# Changing a nanobody against a Haemonchus galectin

The surface that our binder covered was a patch of strands and neighbouring loops on a galectin from the worm Haemonchus. It was largely polar, with several acidic side chains, an arginine, a glutamine and a valine.

The target sequence: MFGGATSSSVEAFNVTTPNEVIVPDFNNGRRLRVVVVPLTTGDRFEINLRTHSETAMHFNPRFDEDTVVFNSTSGGDWQNEERVQMPFHRERVYTIEFVGQYGKIQTLINGVIFHDFNERLPSHEIRAIAMDGAVHIHSVIYV

The starting nanobody: EVQLVESGGGLVQAGGSLRLSCVASGIDVADFYMAWYRQPPGNERDWVATITNKGINVADSVKGRFTVSRDNAKNTLYLQMNSLEPEDTATYYCWDHRNRIWGQGTLVTVSS

Predicted structure:
Amino acid sequence: MFGGATSSSVEAFNVTTPNEVIVPDFNNGRRLRVVVVPLTTGDRFEINLRTHSETAMHFNPRFDEDTVVFNSTSGGDWQNEERVQMPFHRERVYTIEFVGQYGKIQTLINGVIFHDFNERLPSHEIRAIAMDGAVHIHSVIYV
Amino acid sequence: EVQLVESGGGLVQAGGSLRLSCVASGIDVADFYMAWYRQPPGNERDWVATITNKGINVADSVKGRFTVSRDNAKNTLYLQMNSLEPEDTATYYCWDHRNRIWGQGTLVTVSS
């Protein structure tokens, strides 16, 4: 019972999309790890780190634009886009990790830093990870 | 070493046109993912347009008015801005994704 019963642990497998997995806390030093396989068809998928009412960080790979779009909402409205070159090939396995780091959310792909997104909303207010689009979600683990 | 130098900014009347240039050194513009961003006074940088090997994408707010091109012989990225509006007033930056390098920016002021 030590640690495990009071820990904010999440583990979900073969998550259908669209779906949302509750994250009981999002703090420095822990990782939301999502193992994905982009599908053969469909233009885009998204992973959203959600507060109660907003998207703290939108992660939106777009095959049709060869780009990953990062954004957030404020009052329900999309804010400024940050764009990074597409790293994904279809039908390959990727481990995506989101890590809170003192004023930013760092995204890693297969253990390599992909993008640092400066916080626009307090990341400790993140309560869920929402997933949708042309992607198979093998697992979501909060480590 | 990689350098990006923007030019072509200035004062223009609403409805006018400008062409911005981004001259690159230390990289080949044909081989990289490059973009234009702008920073309106007192605001955050916002994405304007991207050029990749698969084509060009522009922000909805400038679609139909702005286009991006490159001239490989001059190692230069261009932003053609037409039908300018006062809301387009900003410092415009060229961005090179591979080296994570910004240029110093060029100011565009659109007067009514």
């Amino acid at each position: 019972m030590f640690g495990g019963a009071t820990s904010s642990s999440v583990e979900a497998f073969n998550v259908t999309t669209p779906n949302e997995v509750i994250v009981p806390d999002f703090n420095n030093g822990r990782r939301l790890r999502v193992v994905v396989v982009p599908l053969t068809t469909g233009d885009r998928f998204e992973i959203n780190l959600r507060t109660h009412s907003e998207t703290a960080m939108h992660f939106n790979p777009r095959f049709d634009e060869d780009t990953v779009v990062f954004n957030s909402t404020s009052g329900g409205d999309w804010q400024n886009e940050e764009r990074v070159q597409m790293p994904f090939h279809r039908e390959r396995v990727y481990t995506i990790e989101f890590v809170g780091q003192y004023g930013k959310i760092q995204t890693l792909i297969n253990g390599v830093i992909f993008h640092d997104f400066n916080e626009r909303l307090p990341s400790h207010e993140i309560r869920a990870i929402a997933m949708d689009g042309a992607v198979h979600i093998h697992s979501v683990i909060y480590v | 070493e990689v350098q990006l130098v923007e030019s072509g900014g200035g004062l223009v009347q609403a409805g006018g046109s400008l062409r911005l240039s981004c001259v690159a050194s230390g990289i080949d513009v044909a081989d990289f993912y490059m973009a234009w961003y702008r920073q309106p006074p007192g605001n955050e940088r916002d994405w304007v347009a991207t050029i990749t090997n698969k084509g060009i994408n522009v922000a909805d707010s400038v679609k139909g008015r702005f286009t991006v091109s490159r001239d490989n012989a001059k190692n230069t990225l261009y932003l053609q801005m037409n039908s300018l509006e006062p809301e387009d007033t900003a410092t415009y930056y060229c961005w090179d994704h591979r080296n994570r390098i910004w240029g110093q920016g060029t100011l565009v002021t659109v007067s009514s």

Every structure and binding effect here was computed, and none was measured. Residues are numbered sequentially along each chain, with no antibody scheme.

At the start, the binder's Y33 hydrogen-bonded to target T67 and, together with binder H97, lay against target V84 and Q85. In CDR2, K54 and N57 met target D66 and E65. The framework took part too: Y37 bonded to the backbone of target R83, while D46 and W47 covered target N80, E81 and R83. Each trial was compared with the best design so far, which I'll call the parent.

## Trial 1: Y33N

Y33N, in CDR1, left the nanobody a weaker predicted binder, and the parent stayed. The tyrosine had reached target T67, V84 and Q85, but with asparagine the complex could not be placed reliably. Presumably this parent depended on the ring to settle onto the strand.

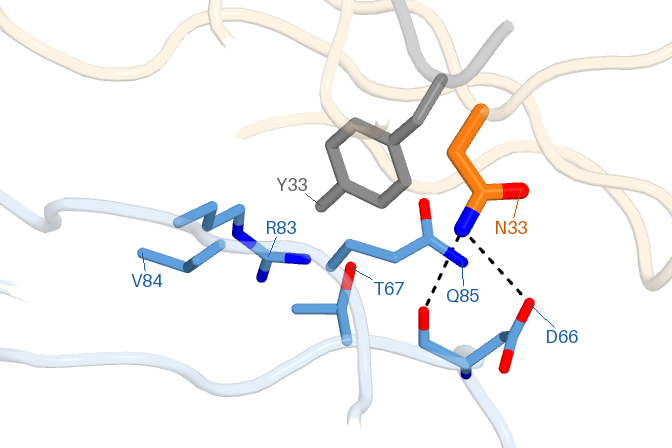
Y33N near target D66, T67, R83, V84 and Q85, with the old side chain in gray, the new one in orange and target residues in blue. In every panel, a dashed line is a polar contact in that particular model; the description keeps to bonds found in a majority of the models.

## Trial 2: T50D

With T50D in CDR2, predicted affinity rose, and the change was carried forward. Threonine had grazed target R83, and aspartate only grazed R83 and T67. Binder N57 gained a hydrogen bond to the backbone of target E65, while binder Y33 lost its bond to target T67 and binder H97 came away from target Q85. A negative charge near the arginine may have helped even without a salt bridge.

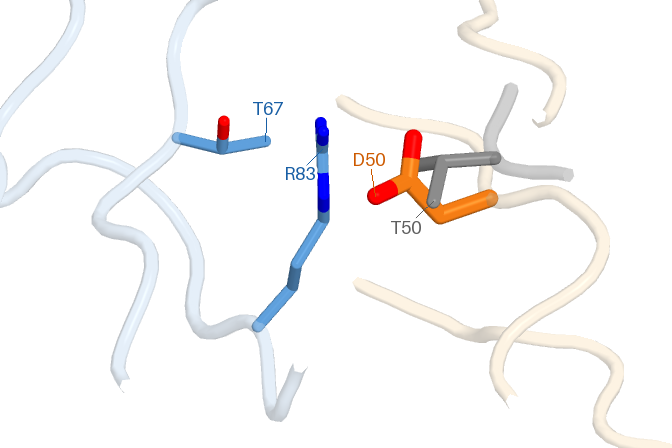
T50D beside target T67 and R83.

## Trial 3: Y33L and T52K

In the modelled complex, the variant with Y33L in CDR1 and T52K in CDR2 bound far less favorably than the parent and was dropped. Binder Y33 had covered target R83 to Q85 and bonded to the R83 backbone, and binder T52 had bonded to target D66. Afterwards, no dependable arrangement emerged. Leucine has no hydroxyl and lysine is much longer than threonine, but we cannot say which mattered.

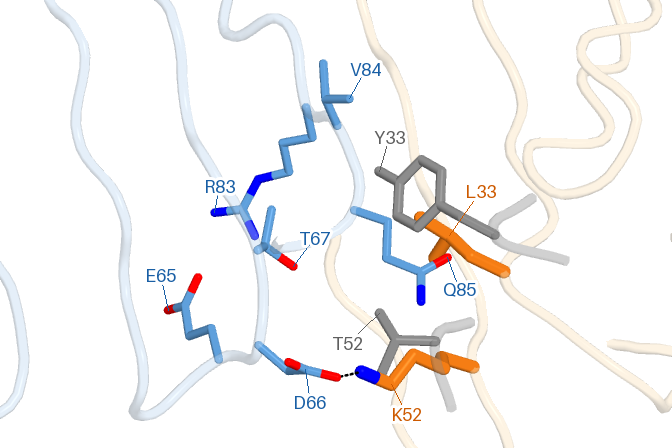
Y33L and T52K among target E65 to T67 and R83 to Q85.

## Trial 4: Y33N

Y33N, now made alongside D50, left a far stronger predicted binder, which became the parent. In place of the ring's contacts with target R83 to Q85, asparagine hydrogen-bonded to target Q85 and to both the backbone and side chain of target D66.

CDR2 engaged differently as well. Its D50 formed a salt bridge with target R83, its N53 bonded to target D66, and its T52 took over from N57 in bonding to the backbone of target E65. So the same change had opposite outcomes in two parents. Perhaps the smaller residue allowed a new fit that held only with D50 to anchor it.

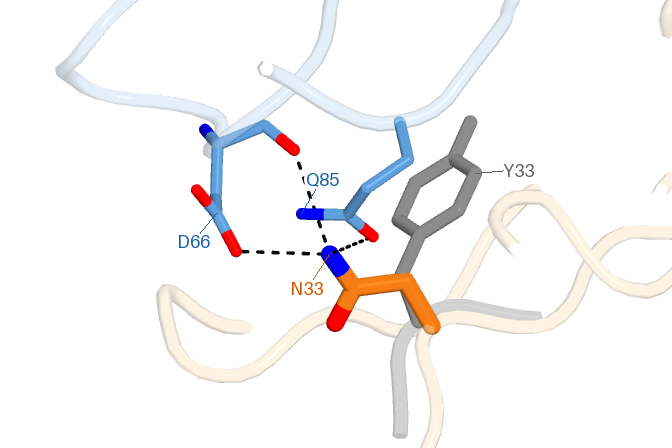
Y33N with target D66 and Q85, the old binder laid onto the new pose.

## Trial 5: N53D

With N53D in CDR2, computed affinity fell sharply, so asparagine stayed. It had hydrogen-bonded to target D66. Aspartate, nearly the same shape, still touched that residue but put one negative charge beside another, which probably turned attraction into repulsion.

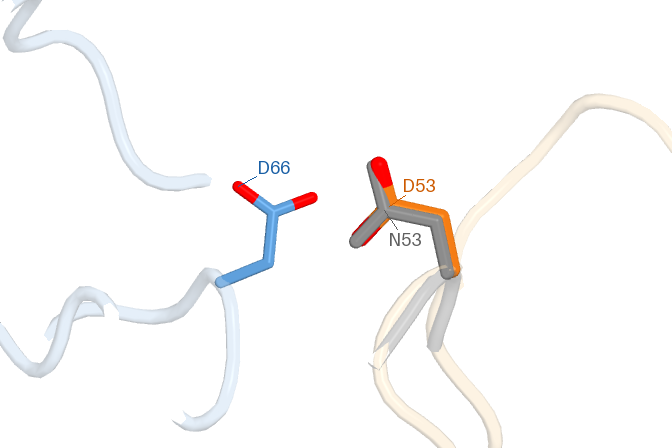
N53D beside target D66.

## Trial 6: R98P

The R98P variant, changed in CDR3, was predicted to bind far less favorably and was set aside. Arginine had rested against target Q85, which proline hardly reached. Binder W95 also lost its bond to the backbone of target R83, and binder R100 left target V84. Proline restricts the backbone, so it may have distorted the loop.

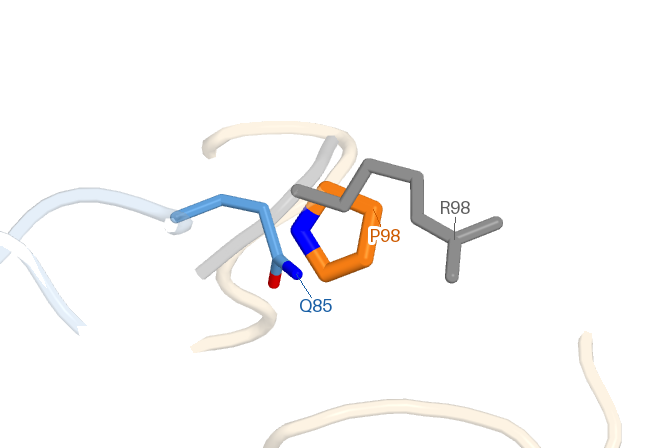
R98P beside target Q85.

## Trial 7: N57Y

N57Y, in CDR2, left a much weaker binder in the prediction, and the parent stood. Tyrosine kept the contact with target E65 and added a hydrogen bond to the backbone of target D64, while binder D46 gained one to target N80. But in CDR3, W95, R98 and R100 lost their contacts with target R83, Q85 and V84, respectively. Accommodating the new bond may have tipped CDR3 away.

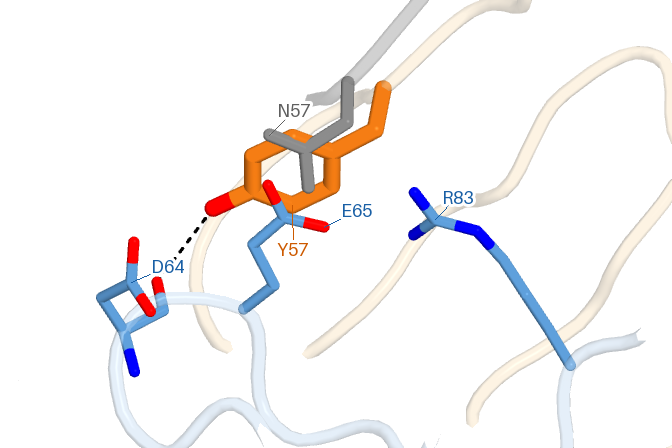
N57Y with target D64, E65 and R83.

## Trial 8: W95Q

With W95Q in CDR3, predicted affinity decreased, and tryptophan was retained. It had hydrogen-bonded to the backbone of target R83, which glutamine only brushed. New packing between binder N33 and target Q85 apparently did not make up the loss.

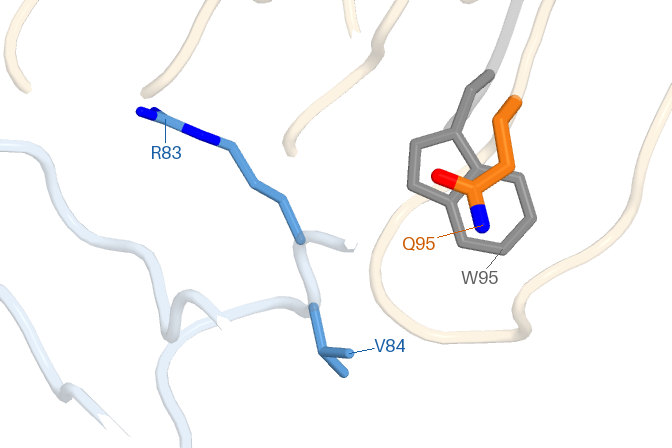
W95Q near target R83 and V84.

## Trial 9: H97E and R98Q

In the modelled complex, the CDR3 variant with H97E and R98Q bound more favorably, and both changes went forward. Glutamate kept histidine's packing along target R83 to Q85 and its backbone-to-backbone bond with Q85, and added a hydrogen bond to target T67. Glutamine lay against target Q85 as arginine had.

Meanwhile, binder N33 traded its bonds to the side chains of target D66 and Q85 for packing on Q85 and a bond to it from its own backbone. The T67 bond is a tempting explanation, but the two changes came together, so neither can take the credit alone.

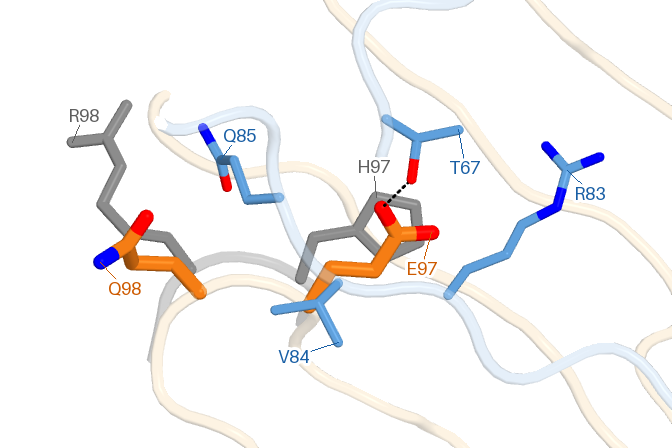
H97E and R98Q with target T67, R83, V84 and Q85.

## Trial 10: M34F

M34F, in CDR1, left an about equally good predicted binder, and the parent was kept. Neither side chain made lasting contact with the target, which probably explains the tolerance. Shifts elsewhere, including hydrogen bonds from binder N33 and D46 to target Q85 and N80, brought no clear gain.

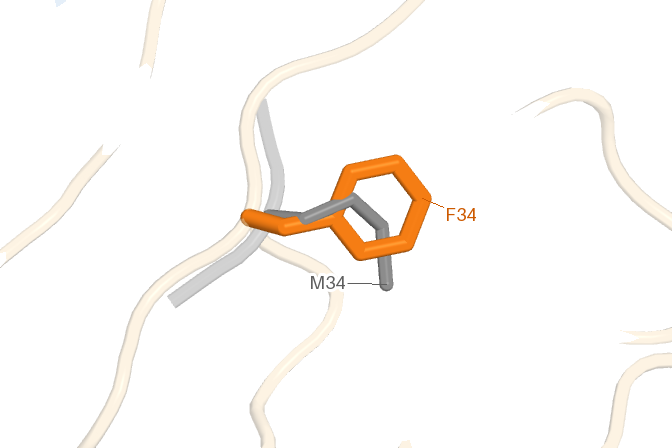
M34F, with no target residue close enough to be drawn.

## Trial 11: E97R

With E97R in CDR3, computed affinity dropped steeply, so glutamate stayed. Arginine still bonded to target T67, but lost the packing on target R83 and the backbone pairing with target Q85. Binder N33 also let go of target D66 and Q85. Reaching T67 was evidently not enough, and a long positive side chain may have fitted poorly beside the target's arginine.

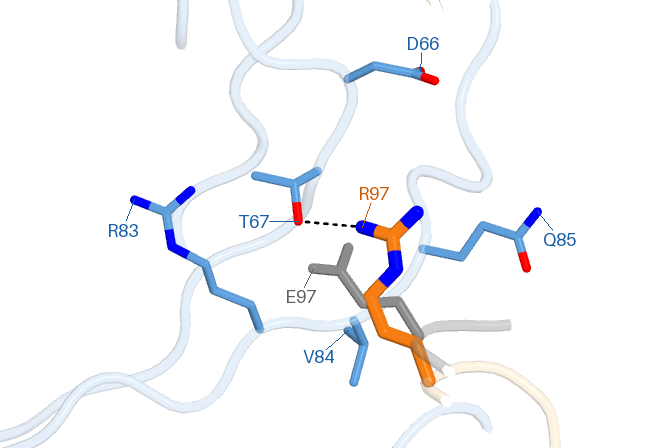
E97R among target D66, T67, R83, V84 and Q85.

## Trial 12: D31N

The D31N variant, changed in CDR1, bound less favorably in the model and was discarded. Aspartate had only skimmed target Q85, and asparagine made no steady contact. Such faint contacts do not explain the result.

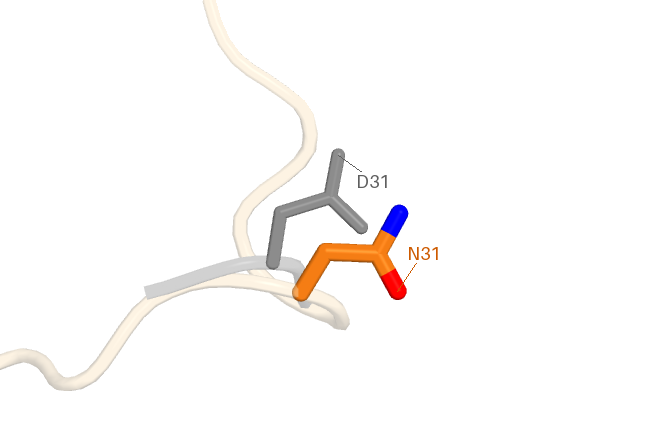
D31N, with no target residue near enough to appear.

## Trial 13: N57F

N57F, in CDR2, left a stronger predicted binder and gave us a new parent. Like asparagine, phenylalanine lay against target E65, and binder N33 regained a hydrogen bond to target Q85. Recall that tyrosine had fared badly here. That suggests its hydroxyl was the trouble, although the two rings were tried in different parents.

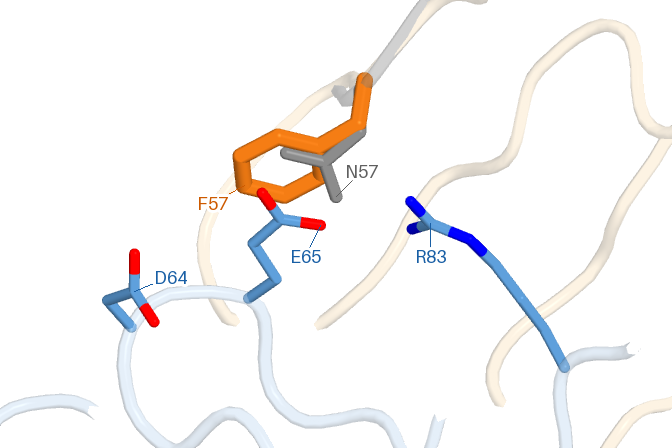
N57F with target D64, E65 and R83.

## Trial 14: T52V and W95Q

With T52V in CDR2 and W95Q in CDR3, predicted affinity fell far below the parent's, and neither was kept. Each position lost a hydrogen bond to the target backbone, at E65 and R83 respectively. Binder E97 lost its bonds to target T67 and Q85, and binder N33 lost one to Q85, though binder Q98 and R100 gained bonds to target Q85 and I113. W95Q alone had cost less in an earlier parent, so valine probably added to the damage.

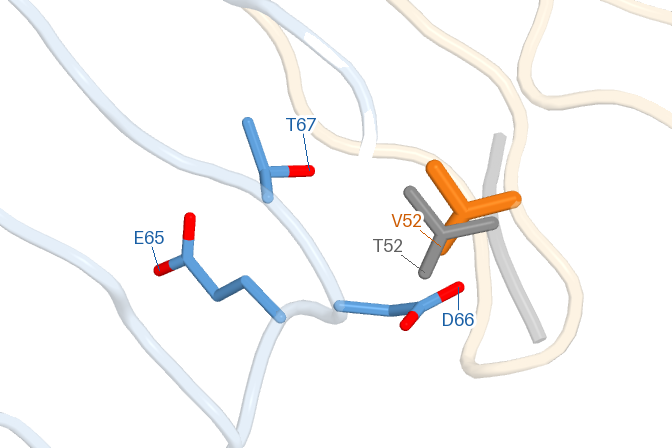
T52V near target E65, D66 and T67.

## Trial 15: E97T

In the computed complex, the CDR3 variant E97T bound far less favorably, and the parent remained. Threonine touched target V84 and hydrogen-bonded to target Q85, but lacked glutamate's backbone pairing with Q85 and its reach to target T67 and R83. Binder N33 lost a bond to target Q85, and binder R100 left target V84. The short, branched side chain seemed unable to span both strands.

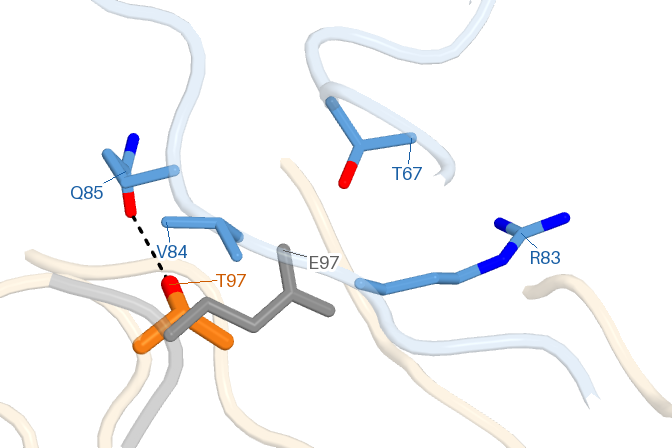
E97T with target T67, R83, V84 and Q85.

## Trial 16: T52N

T52N, in CDR2, left a far weaker predicted binder and was not adopted. Asparagine preserved the bond to the backbone of target E65 but lost threonine's packing there, while binder N33 gained a bond to target D66. Threonine's compact shape may have mattered, though the contacts hardly account for so large a loss.

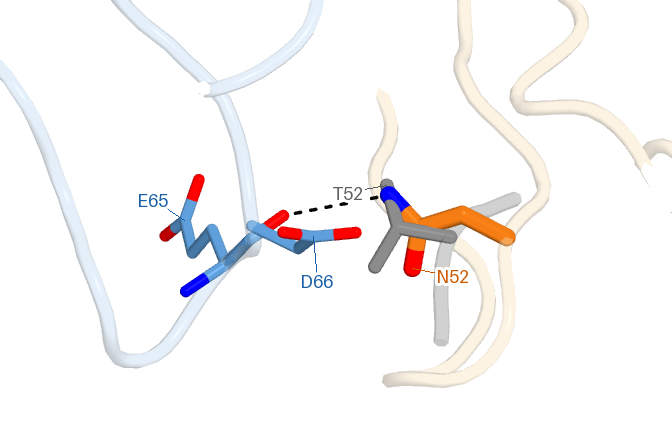
T52N beside target E65 and D66.

## Trial 17: D50Y

With D50Y in CDR2, modelled affinity decreased greatly, and aspartate stayed. It had packed against target R83 and formed a salt bridge with it, whereas the tyrosine variant found no trustworthy placement. Lost charge, added bulk or both could have been responsible.

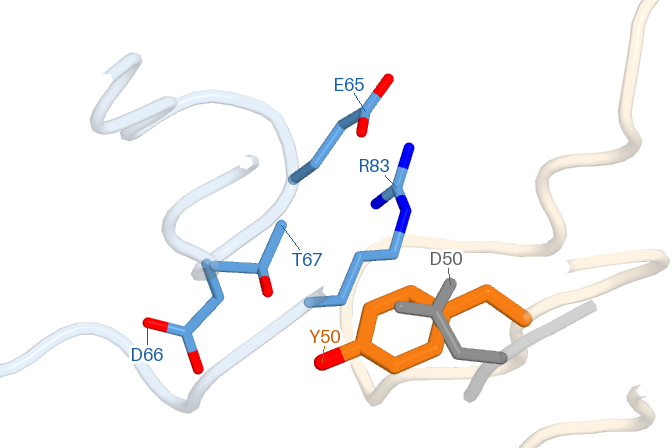
D50Y among target E65, D66, T67 and R83.

## The design with Y33N, T50D, N57F, H97E and R98Q

The best design overall came from trial 13, and it was predicted to bind far better than the start, with a confidently modelled interface.

Its sequence: EVQLVESGGGLVQAGGSLRLSCVASGIDVADFNMAWYRQPPGNERDWVADITNKGIFVADSVKGRFTVSRDNAKNTLYLQMNSLEPEDTATYYCWDEQNRIWGQGTLVTVSS

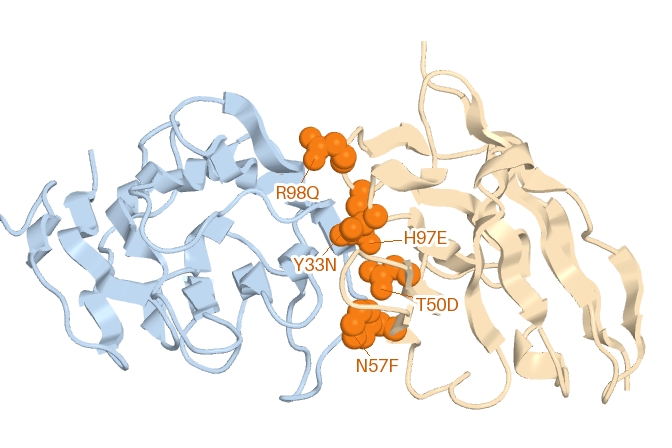
The whole final complex, with the target pale blue, the binder pale orange and side chains that differ from the start as orange spheres.

So what did this target want? Along its strand from R83 to Q85, the predictions favored an aspartate at binder position 50, facing the arginine, and, once that was present, a small polar asparagine at 33. They favored glutamate at binder 97, reaching across to target T67, and tryptophan at binder 95, bonding to the target backbone. Binder Y37, W47 and R100 also carried contacts, but were never varied.

Against the target's acidic stretch from D64 to D66, the predictions favored a binder with a compact threonine at 52, a neutral hydrogen-bond donor at 53 and a plain aromatic ring at 57. They argued against an acid at 53, proline at 98, tyrosine at 50 or 57, arginine or threonine at 97 and, for unclear reasons, asparagine at 31. And at position 33, the side chain they favored depended on what the binder already carried at 50.